Mutating a minibinder against a zebra mussel DDI1-type peptidase

The target is an aspartic peptidase DDI1-type domain-containing protein from the zebra mussel, Dreissena polymorpha, and the sequence used may be just one domain of it. The starting design is a helical minibinder of 94 residues. All structures and binding outcomes here are computed, and none has been checked by experiment.

Target: MTPKEEGQSVVICQVRSDSMFRIHVTLGDGLVVQAVIDTAAEVTLVSDRVFKKIPGDIPVLEHVSVMTAGRDLCMKGAIVGPVKIEIGGQTFTEKVCVAQIEDSMLLGLDFMRKHGIKIDIPRSTISIRDTVVSMSEEVVSDCLRVA

Starting design: SKEYEREIIKQLAQMIKNAAVLVEEGLPTEASVDAEAEYLVRKFPELDKEELKRYVRGAIRLYRENPEELEKIVEEVSKAKSVEEAFELMKKLL

The predicted pose of the binder on its target:
Amino acid sequence: MTPKEEGQSVVICQVRSDSMFRIHVTLGDGLVVQAVIDTAAEVTLVSDRVFKKIPGDIPVLEHVSVMTAGRDLCMKGAIVGPVKIEIGGQTFTEKVCVAQIEDSMLLGLDFMRKHGIKIDIPRSTISIRDTVVSMSEEVVSDCLRVA
Amino acid sequence: SKEYEREIIKQLAQMIKNAAVLVEEGLPTEASVDAEAEYLVRKFPELDKEELKRYVRGAIRLYRENPEELEKIVEEVSKAKSVEEAFELMKKLL
Repeated sequence: MTPKEEGQSVVICQVRSDSMFRIHVTLGDGLVVQAVIDTAAEVTLVSDRVFKKIPGDIPVLEHVSVMTAGRDLCMKGAIVGPVKIEIGGQTFTEKVCVAQIEDSMLLGLDFMRKHGIKIDIPRSTISIRDTVVSMSEEVVSDCLRVA
Repeated sequence: SKEYEREIIKQLAQMIKNAAVLVEEGLPTEASVDAEAEYLVRKFPELDKEELKRYVRGAIRLYRENPEELEKIVEEVSKAKSVEEAFELMKKLL
């Protein structure tokens, strides 16, 4: 039972739509994809299908297990790099994790902390160094319960 | 220079090849088309962004209809001997 207080009884049963903000990211020398801005991801992840299409030879550095959010599932992954990442004309060189994820790419907290990313929700933008980049928004329904 | 010209050709081939990725990743949108073209004009300012967008749109359409034909055009463009030849080959996308 959700913690509801005395007074008026309120049952909240709603389809909660999570807004997922996305930006265009270029990987390697020219592969444009969208990355989800994902503050819940500790590491930056690229899908294995996208990784296979990044131009150039990108070494696999380490094999890892990846725990998926919201489920106790473990999947195979790999740390790879260096990968050239371009956002808003700004170039970065990073290690990323490759796994069988549904999205093309998740831009995680590791990247955001390292590069001082600022997120402006009302304007749907991020700031990277001195460049402002527009995010697009996709609404995803993922919950029917209030925990 | 000859190396500069070869880099343009390489990036044109990659741009139209990326159309397949856009479709496969659910991103065949005008915003994605714009992003592909913008990447090239940022590197090669002499290129016409609106012309590049038309090629990306054509590549998306062709991939949906006949992905093997897009792959063939990508290979032909990648082997072009000049930027002019590459653009001539890409007219097949229009």

The binder lays its first two helices, and the loop between them, across the target's strands and a neighbouring helix. On binder helix 1, N18 hydrogen-bonds to the backbone of target G30, V21 rests on target L31 and K53, and E24 and E25 pair with target K53 and R49 respectively. The binder's loop sets L27 against target V33 and Q34. On binder helix 2, S32 and A35 meet target H24, E36 lies against target V32, Y39 covers the patch around target T26, and R42 forms a salt bridge with target E86.

Mutations are always in the binder. Each mutant is built from and compared with the template, meaning the best design so far.

1. Q11L is predicted to boost binding. The glutamine on helix 1 only grazes target D29 and G30, whereas leucine settles against D29. A nonpolar side chain can lie along the carbon atoms of an exposed loop, and that closer fit may be the benefit. This mutant becomes the template.

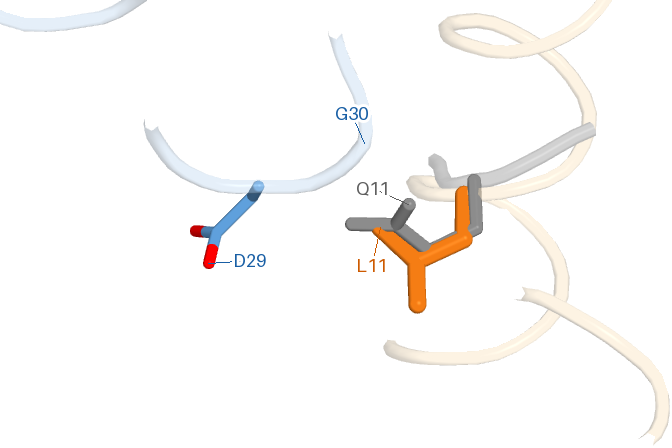
Q11L beside target D29 and G30, with the old side chain in gray, the new one in orange and target residues in blue. Dashes in these pictures mark polar contacts in a single prediction; the text goes by what most predictions agree on, which may be fewer bonds.

2. S32L is expected to hurt badly. Serine hydrogen-bonds to target H24, and with leucine in its place the complex can no longer be modelled with confidence. Leucine has no hydroxyl and needs more room, so lost bonding, crowding or both could be responsible.

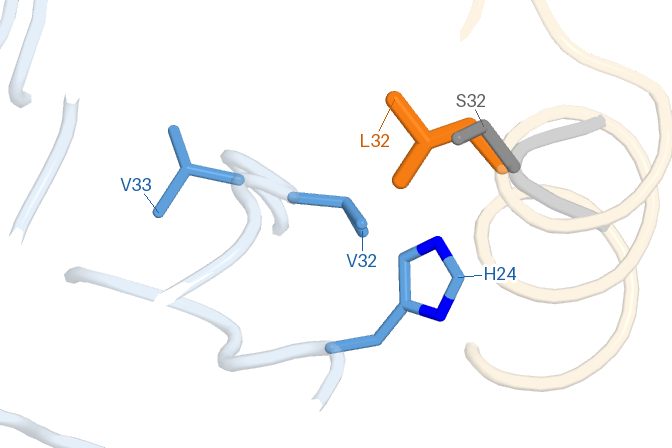
S32L laid onto the template's pose, near target H24, V32 and V33.

3. With R42W, the modelled interaction gets much weaker. Arginine pairs with target E86 and leans on target G89, while the tryptophan mutant finds no reliable binding position. A broad, rigid, uncharged ring is probably a poor substitute for a flexible cation beside this acidic spot.

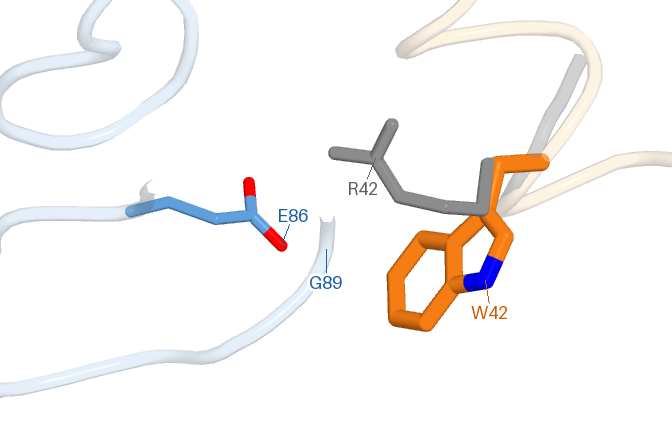
R42W overlaid on the template's pose, with target E86 and G89.

4. E25S is predicted to bind far worse. The glutamate lies against target R49 and V50, forms a salt bridge with R49 and hydrogen-bonds to target S104. Serine has neither that reach nor that charge, which may be why the mutant has no dependable placement on the target.

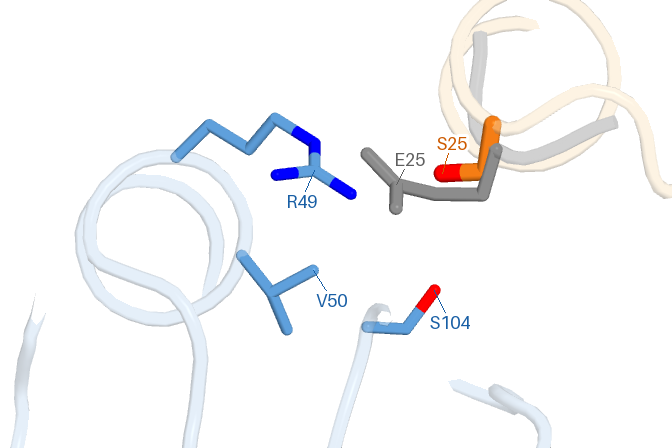
E25S placed in the template's pose, facing target R49, V50 and S104.

5. K10L, E36D and R42W together are expected to make a much weaker binder. In the template, K10 pairs with target D29, E36 hydrogen-bonds to the backbone of target V32, and R42 pairs with target E86. The mutant removes both positive charges and shortens the acid, and its docking is uncertain. R42W does comparable damage alone, so this says little about the other two mutations.

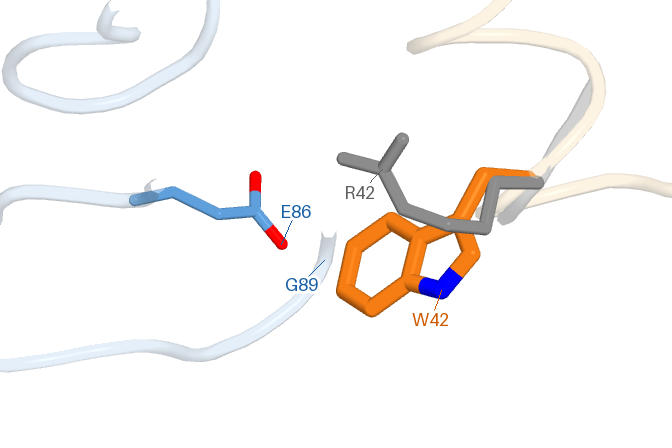
R42W from the triple mutant, laid onto the template's pose near target E86 and G89.

6. The combination of Y4R, L27Q and E36Q is predicted to bind far better. Leucine 27 simply rests on target V33 and Q34, but glutamine keeps touching Q34 while hydrogen-bonding to its backbone and to target S104. Q36 stays against target V32 and moves its hydrogen bond to the backbone of target G30. Position 4 has no lasting contact in either form. Meanwhile, binder K43 takes over the salt bridge to target E86 from R42, and binder E25 lies less closely against target R49. Neutral amides, which both donate and accept hydrogen bonds, plausibly suit the exposed backbone here, though no single mutation can take the credit. All three enter the template.

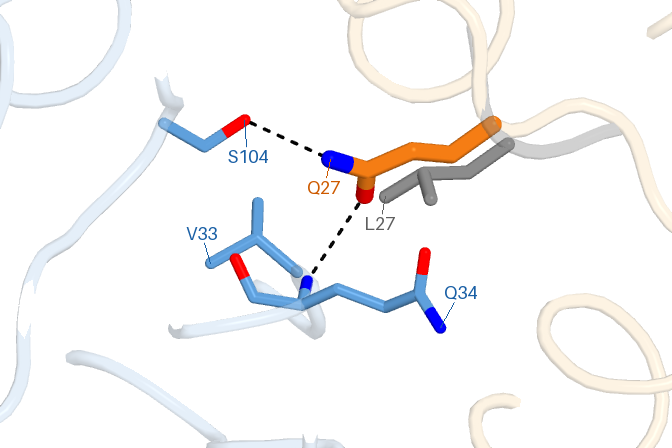
L27Q among target V33, Q34 and S104.

7. A35M is predicted to diminish binding sharply. Alanine sits against target H24, and methionine extends to target V32 as well. Binder R42 regains target E86 but leaves target G89, and binder K10 and L11 both lose target D29. The longer side chain may wedge the surfaces apart, gaining local contact at the expense of the wider fit.

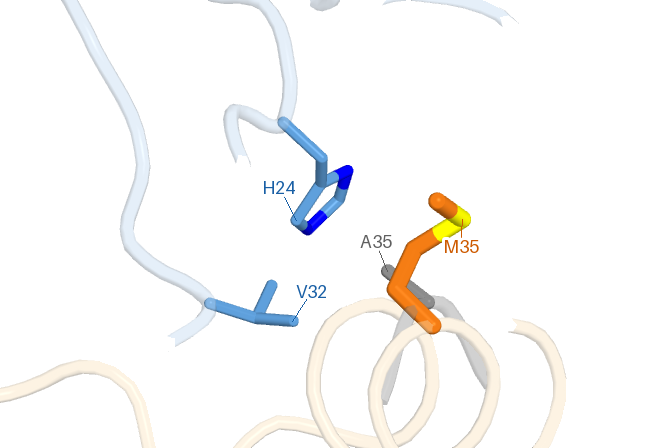
A35M next to target H24 and V32.

8. A35V, R42K and K43H in one mutant are expected to hurt a great deal. Valine, like methionine, touches target V32 in addition to H24, and binder L11 again leaves target D29. K42 pairs with target E86 and hydrogen-bonds to the backbone of target G89. H43 makes no steady contact, giving up the lysine's bridge to E86 along with its unfavorable closeness to target K84. The resemblance to A35M suggests crowding at position 35, but the other mutations may contribute.

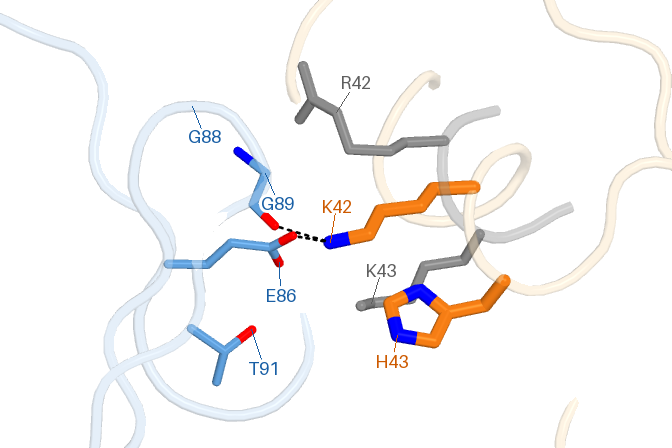
R42K and K43H near target E86, G88, G89 and T91.

9. K72R leaves predicted binding about the same. Neither side chain on helix 4 engages the target, and the charge is conserved. Binder R42 recovers its salt bridge with target E86 without evident benefit, and the template keeps K72.

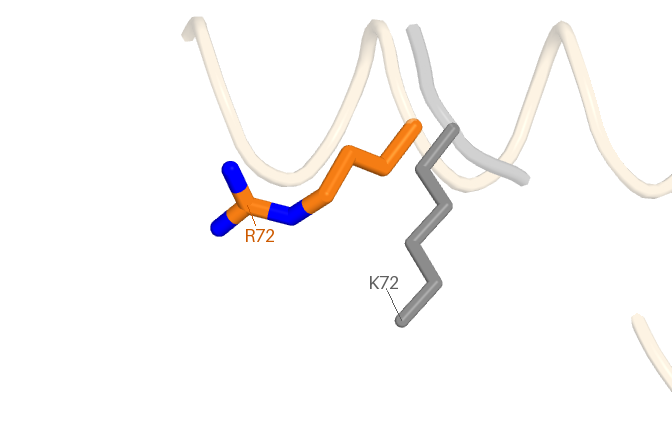
K72R, with no target residue close enough to draw.

10. Q27F is expected to be a weaker binder. Phenylalanine lies on target V33 and Q34, much as the original leucine did, but cannot make glutamine's hydrogen bonds to the Q34 backbone and target S104. Binder Q36 also switches its backbone partner from target G30 to V32. Hydrogen bonding appears to be worth more at position 27 than nonpolar coverage.

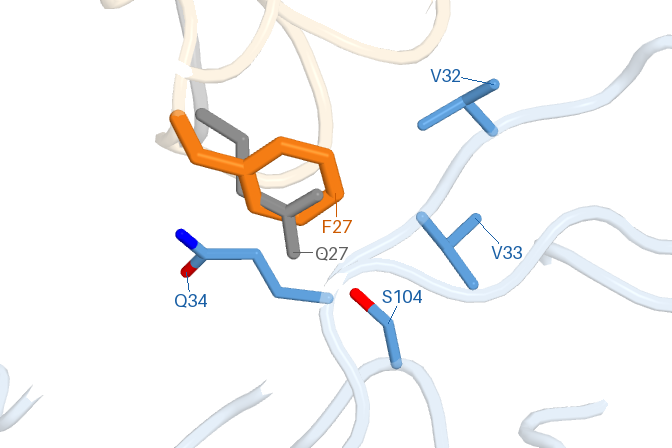
Q27F beside target V32, V33, Q34 and S104.

11. F87L makes no real difference to the modelled interaction. This helix 5 position stays clear of the target with either residue. Binder Y39 picks up contact with target V32, but the mutation is not carried forward.

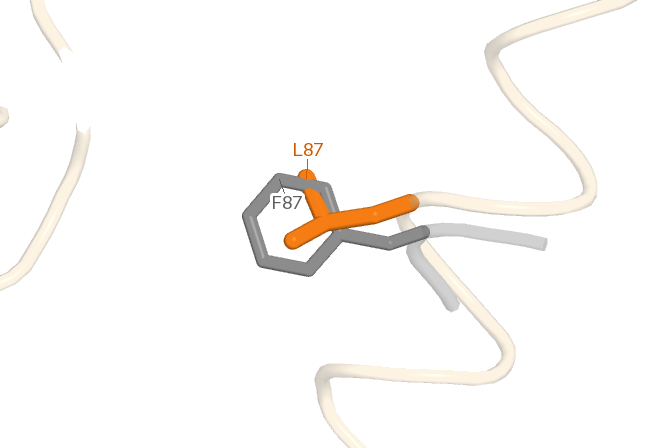
F87L, too far from the target for any of its residues to be drawn.

12. P28A is expected to help. Neither proline nor alanine holds on to the target, so direct contacts do not explain the result. Nearby, binder Q36 moves its hydrogen bond from the backbone of target G30 to that of V32, and binder Y39 gains contact with V32, though both shifts also occur in mutants that do not improve. Removing proline's ring may let the loop settle more comfortably. A28 joins the template.

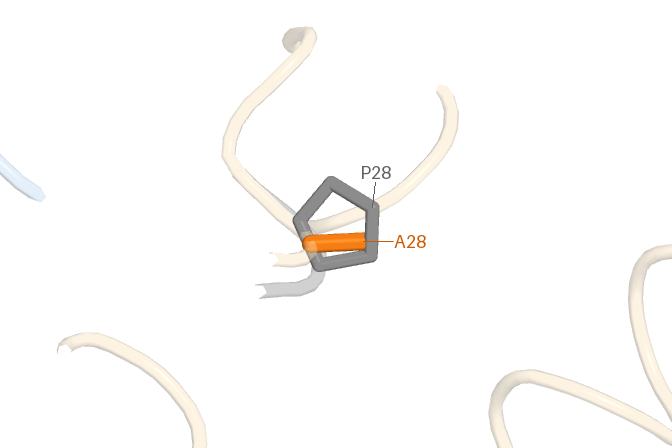
P28A in the binder's loop, with no target residue near enough to show.

13. Combining V21I, S32H and Y39F makes the modelled interaction much weaker. The binder lands in a different pose. Position 21 leaves target L31 and K53 for R113, H32 merely brushes target T39, I119 and I121 instead of bonding to H24, and position 39 abandons the patch around target T26 for D18. As with S32L, replacing the serine with something larger may upset the fit, but the loss of the tyrosine hydroxyl and the change at position 21 cannot be separated from it.

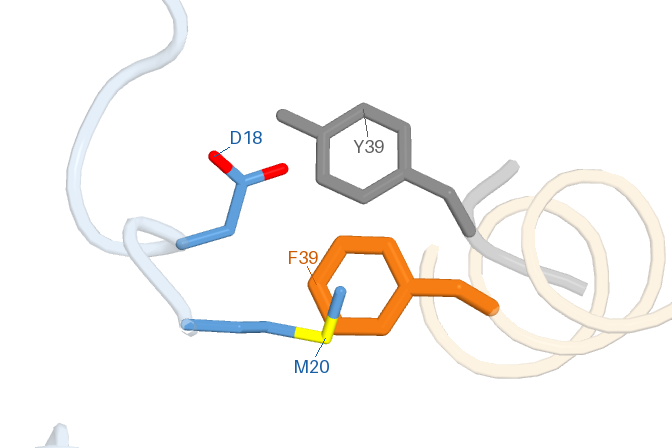
Y39F near target D18 and M20, with the old binder laid onto the new pose.

14. V21P, L22W and Y39R together are predicted to bind far worse. P21 keeps target L31 but loses K53. W22 rests on target V32 and hydrogen-bonds to its backbone, where leucine hardly reached. R39 bonds to target T26 and E86 but gives up tyrosine's coverage of target G30 and V32. Binder E24 pairs with target K53, while binder Q36 loses target V32 and binder R42 loses target G89. Proline may distort helix 1, and tryptophan may displace Q36, outweighing the new polar bonds.

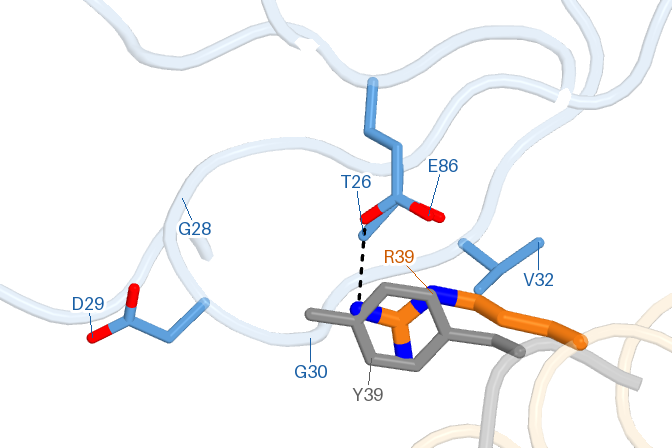
Y39R among target T26, G28, D29, G30, V32 and E86.

15. Predicted binding holds roughly steady with Q36N. The shorter amide still touches target V32 but no longer hydrogen-bonds to its backbone, suggesting that this bond is dispensable. The template retains Q36.

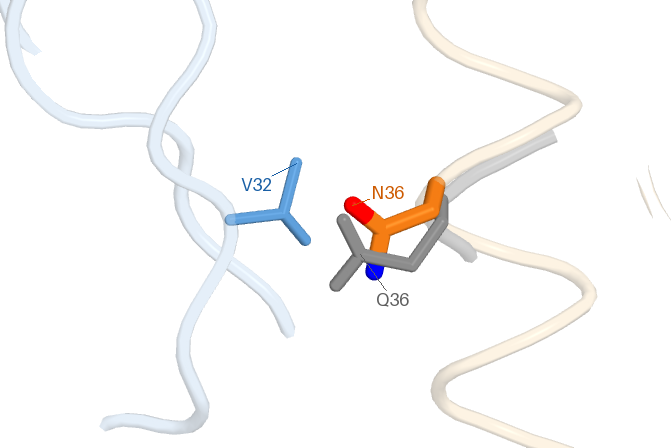
Q36N against target V32.

16. V21I on its own is expected to be about neutral. Isoleucine keeps valine's contact with target K53 and loses the one with L31. The site seems to tolerate an extra carbon, which makes this mutation a less likely cause of the changed pose in mutant 13. Valine stays.

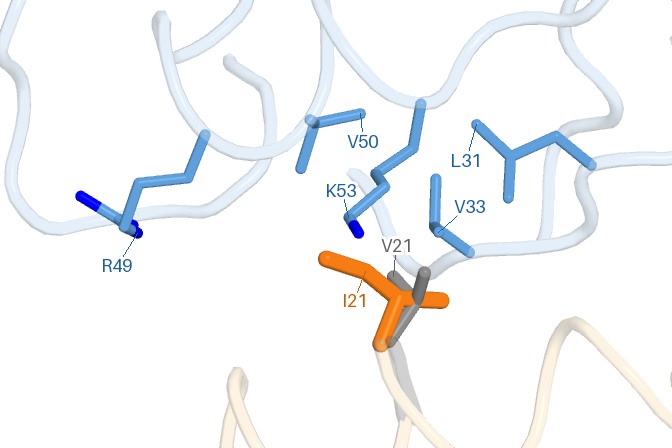
V21I near target L31, V33, R49, V50 and K53.

17. L11F is predicted to diminish binding. Phenylalanine rests on target D29 just as leucine does, but binder K43 loses its salt bridge to target E86. The larger ring may nudge the binder out of position, although the local contacts offer no clear explanation.

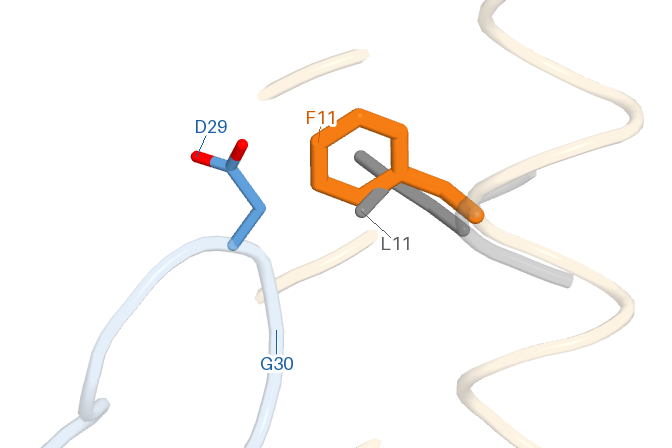
L11F beside target D29 and G30.

18. The mutant carrying V21T, L22I and E25H is expected to be a weaker binder. T21 retains target L31 and K53 and adds a hydrogen bond to K53, which also pairs with binder E24. I22, like leucine, only skims target V32. H25 touches target R49, V50 and S104, but trades glutamate's salt bridge to R49 for a hydrogen bond and no longer bonds to S104. Losing the negative charge is a plausible cause, consistent with E25S, though it is not isolated here.

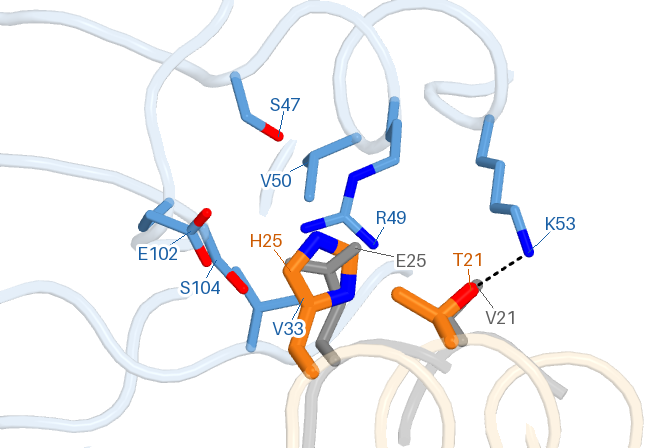
E25H and V21T, with nearby target residues including R49, V50, K53 and S104.

The best design overall is mutant 12, which carries Y4R, Q11L, L27Q, P28A and E36Q. Its interface is modelled with confidence, and it is predicted to bind far better than the starting design.

Final design: SKEREREIIKLLAQMIKNAAVLVEEGQATEASVDAQAEYLVRKFPELDKEELKRYVRGAIRLYRENPEELEKIVEEVSKAKSVEEAFELMKKLL

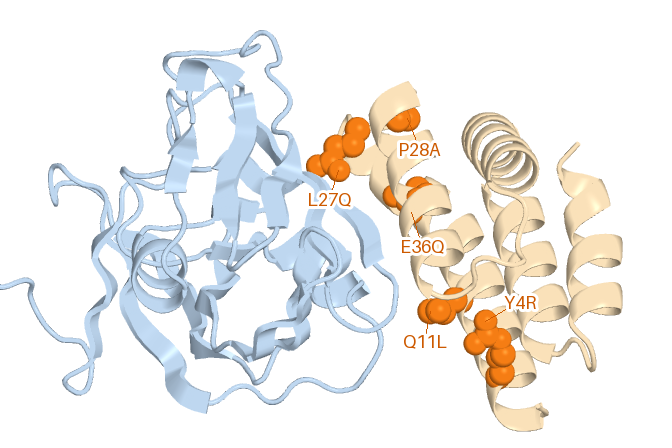
The final complex, with the target in pale blue, the binder in pale orange and side chains that differ from the start as orange spheres.

For this target, the predictions favor close-fitting helices held by well-placed polar groups. On binder helix 1, they favor glutamate at 25 facing target R49 and S104, and leucine over glutamine or phenylalanine at 11 beside target D29. Valine or isoleucine serves at 21. Binder K10, Q14 and N18 line the target's stretch from D29 to L31, though none is tested alone. In the binder's loop, the preference is for glutamine at 27, bonding to target Q34 and S104, followed by alanine rather than proline.

On binder helix 2, the predictions favor small residues against target H24: serine at 32 and alanine at 35. Either glutamine or asparagine works at 36 beside target V32. The favored design also keeps tyrosine at 39 over the patch around target T26, and positive, flexible side chains at 42 and 43 near target E86 and G89. The changes to avoid are added bulk at 32 or 35, an aromatic ring at 11, 27 or 42, and loss of the acid at 25. Extra contact at one position is a poor guide when the rest of the modelled interface loosens to make room for it.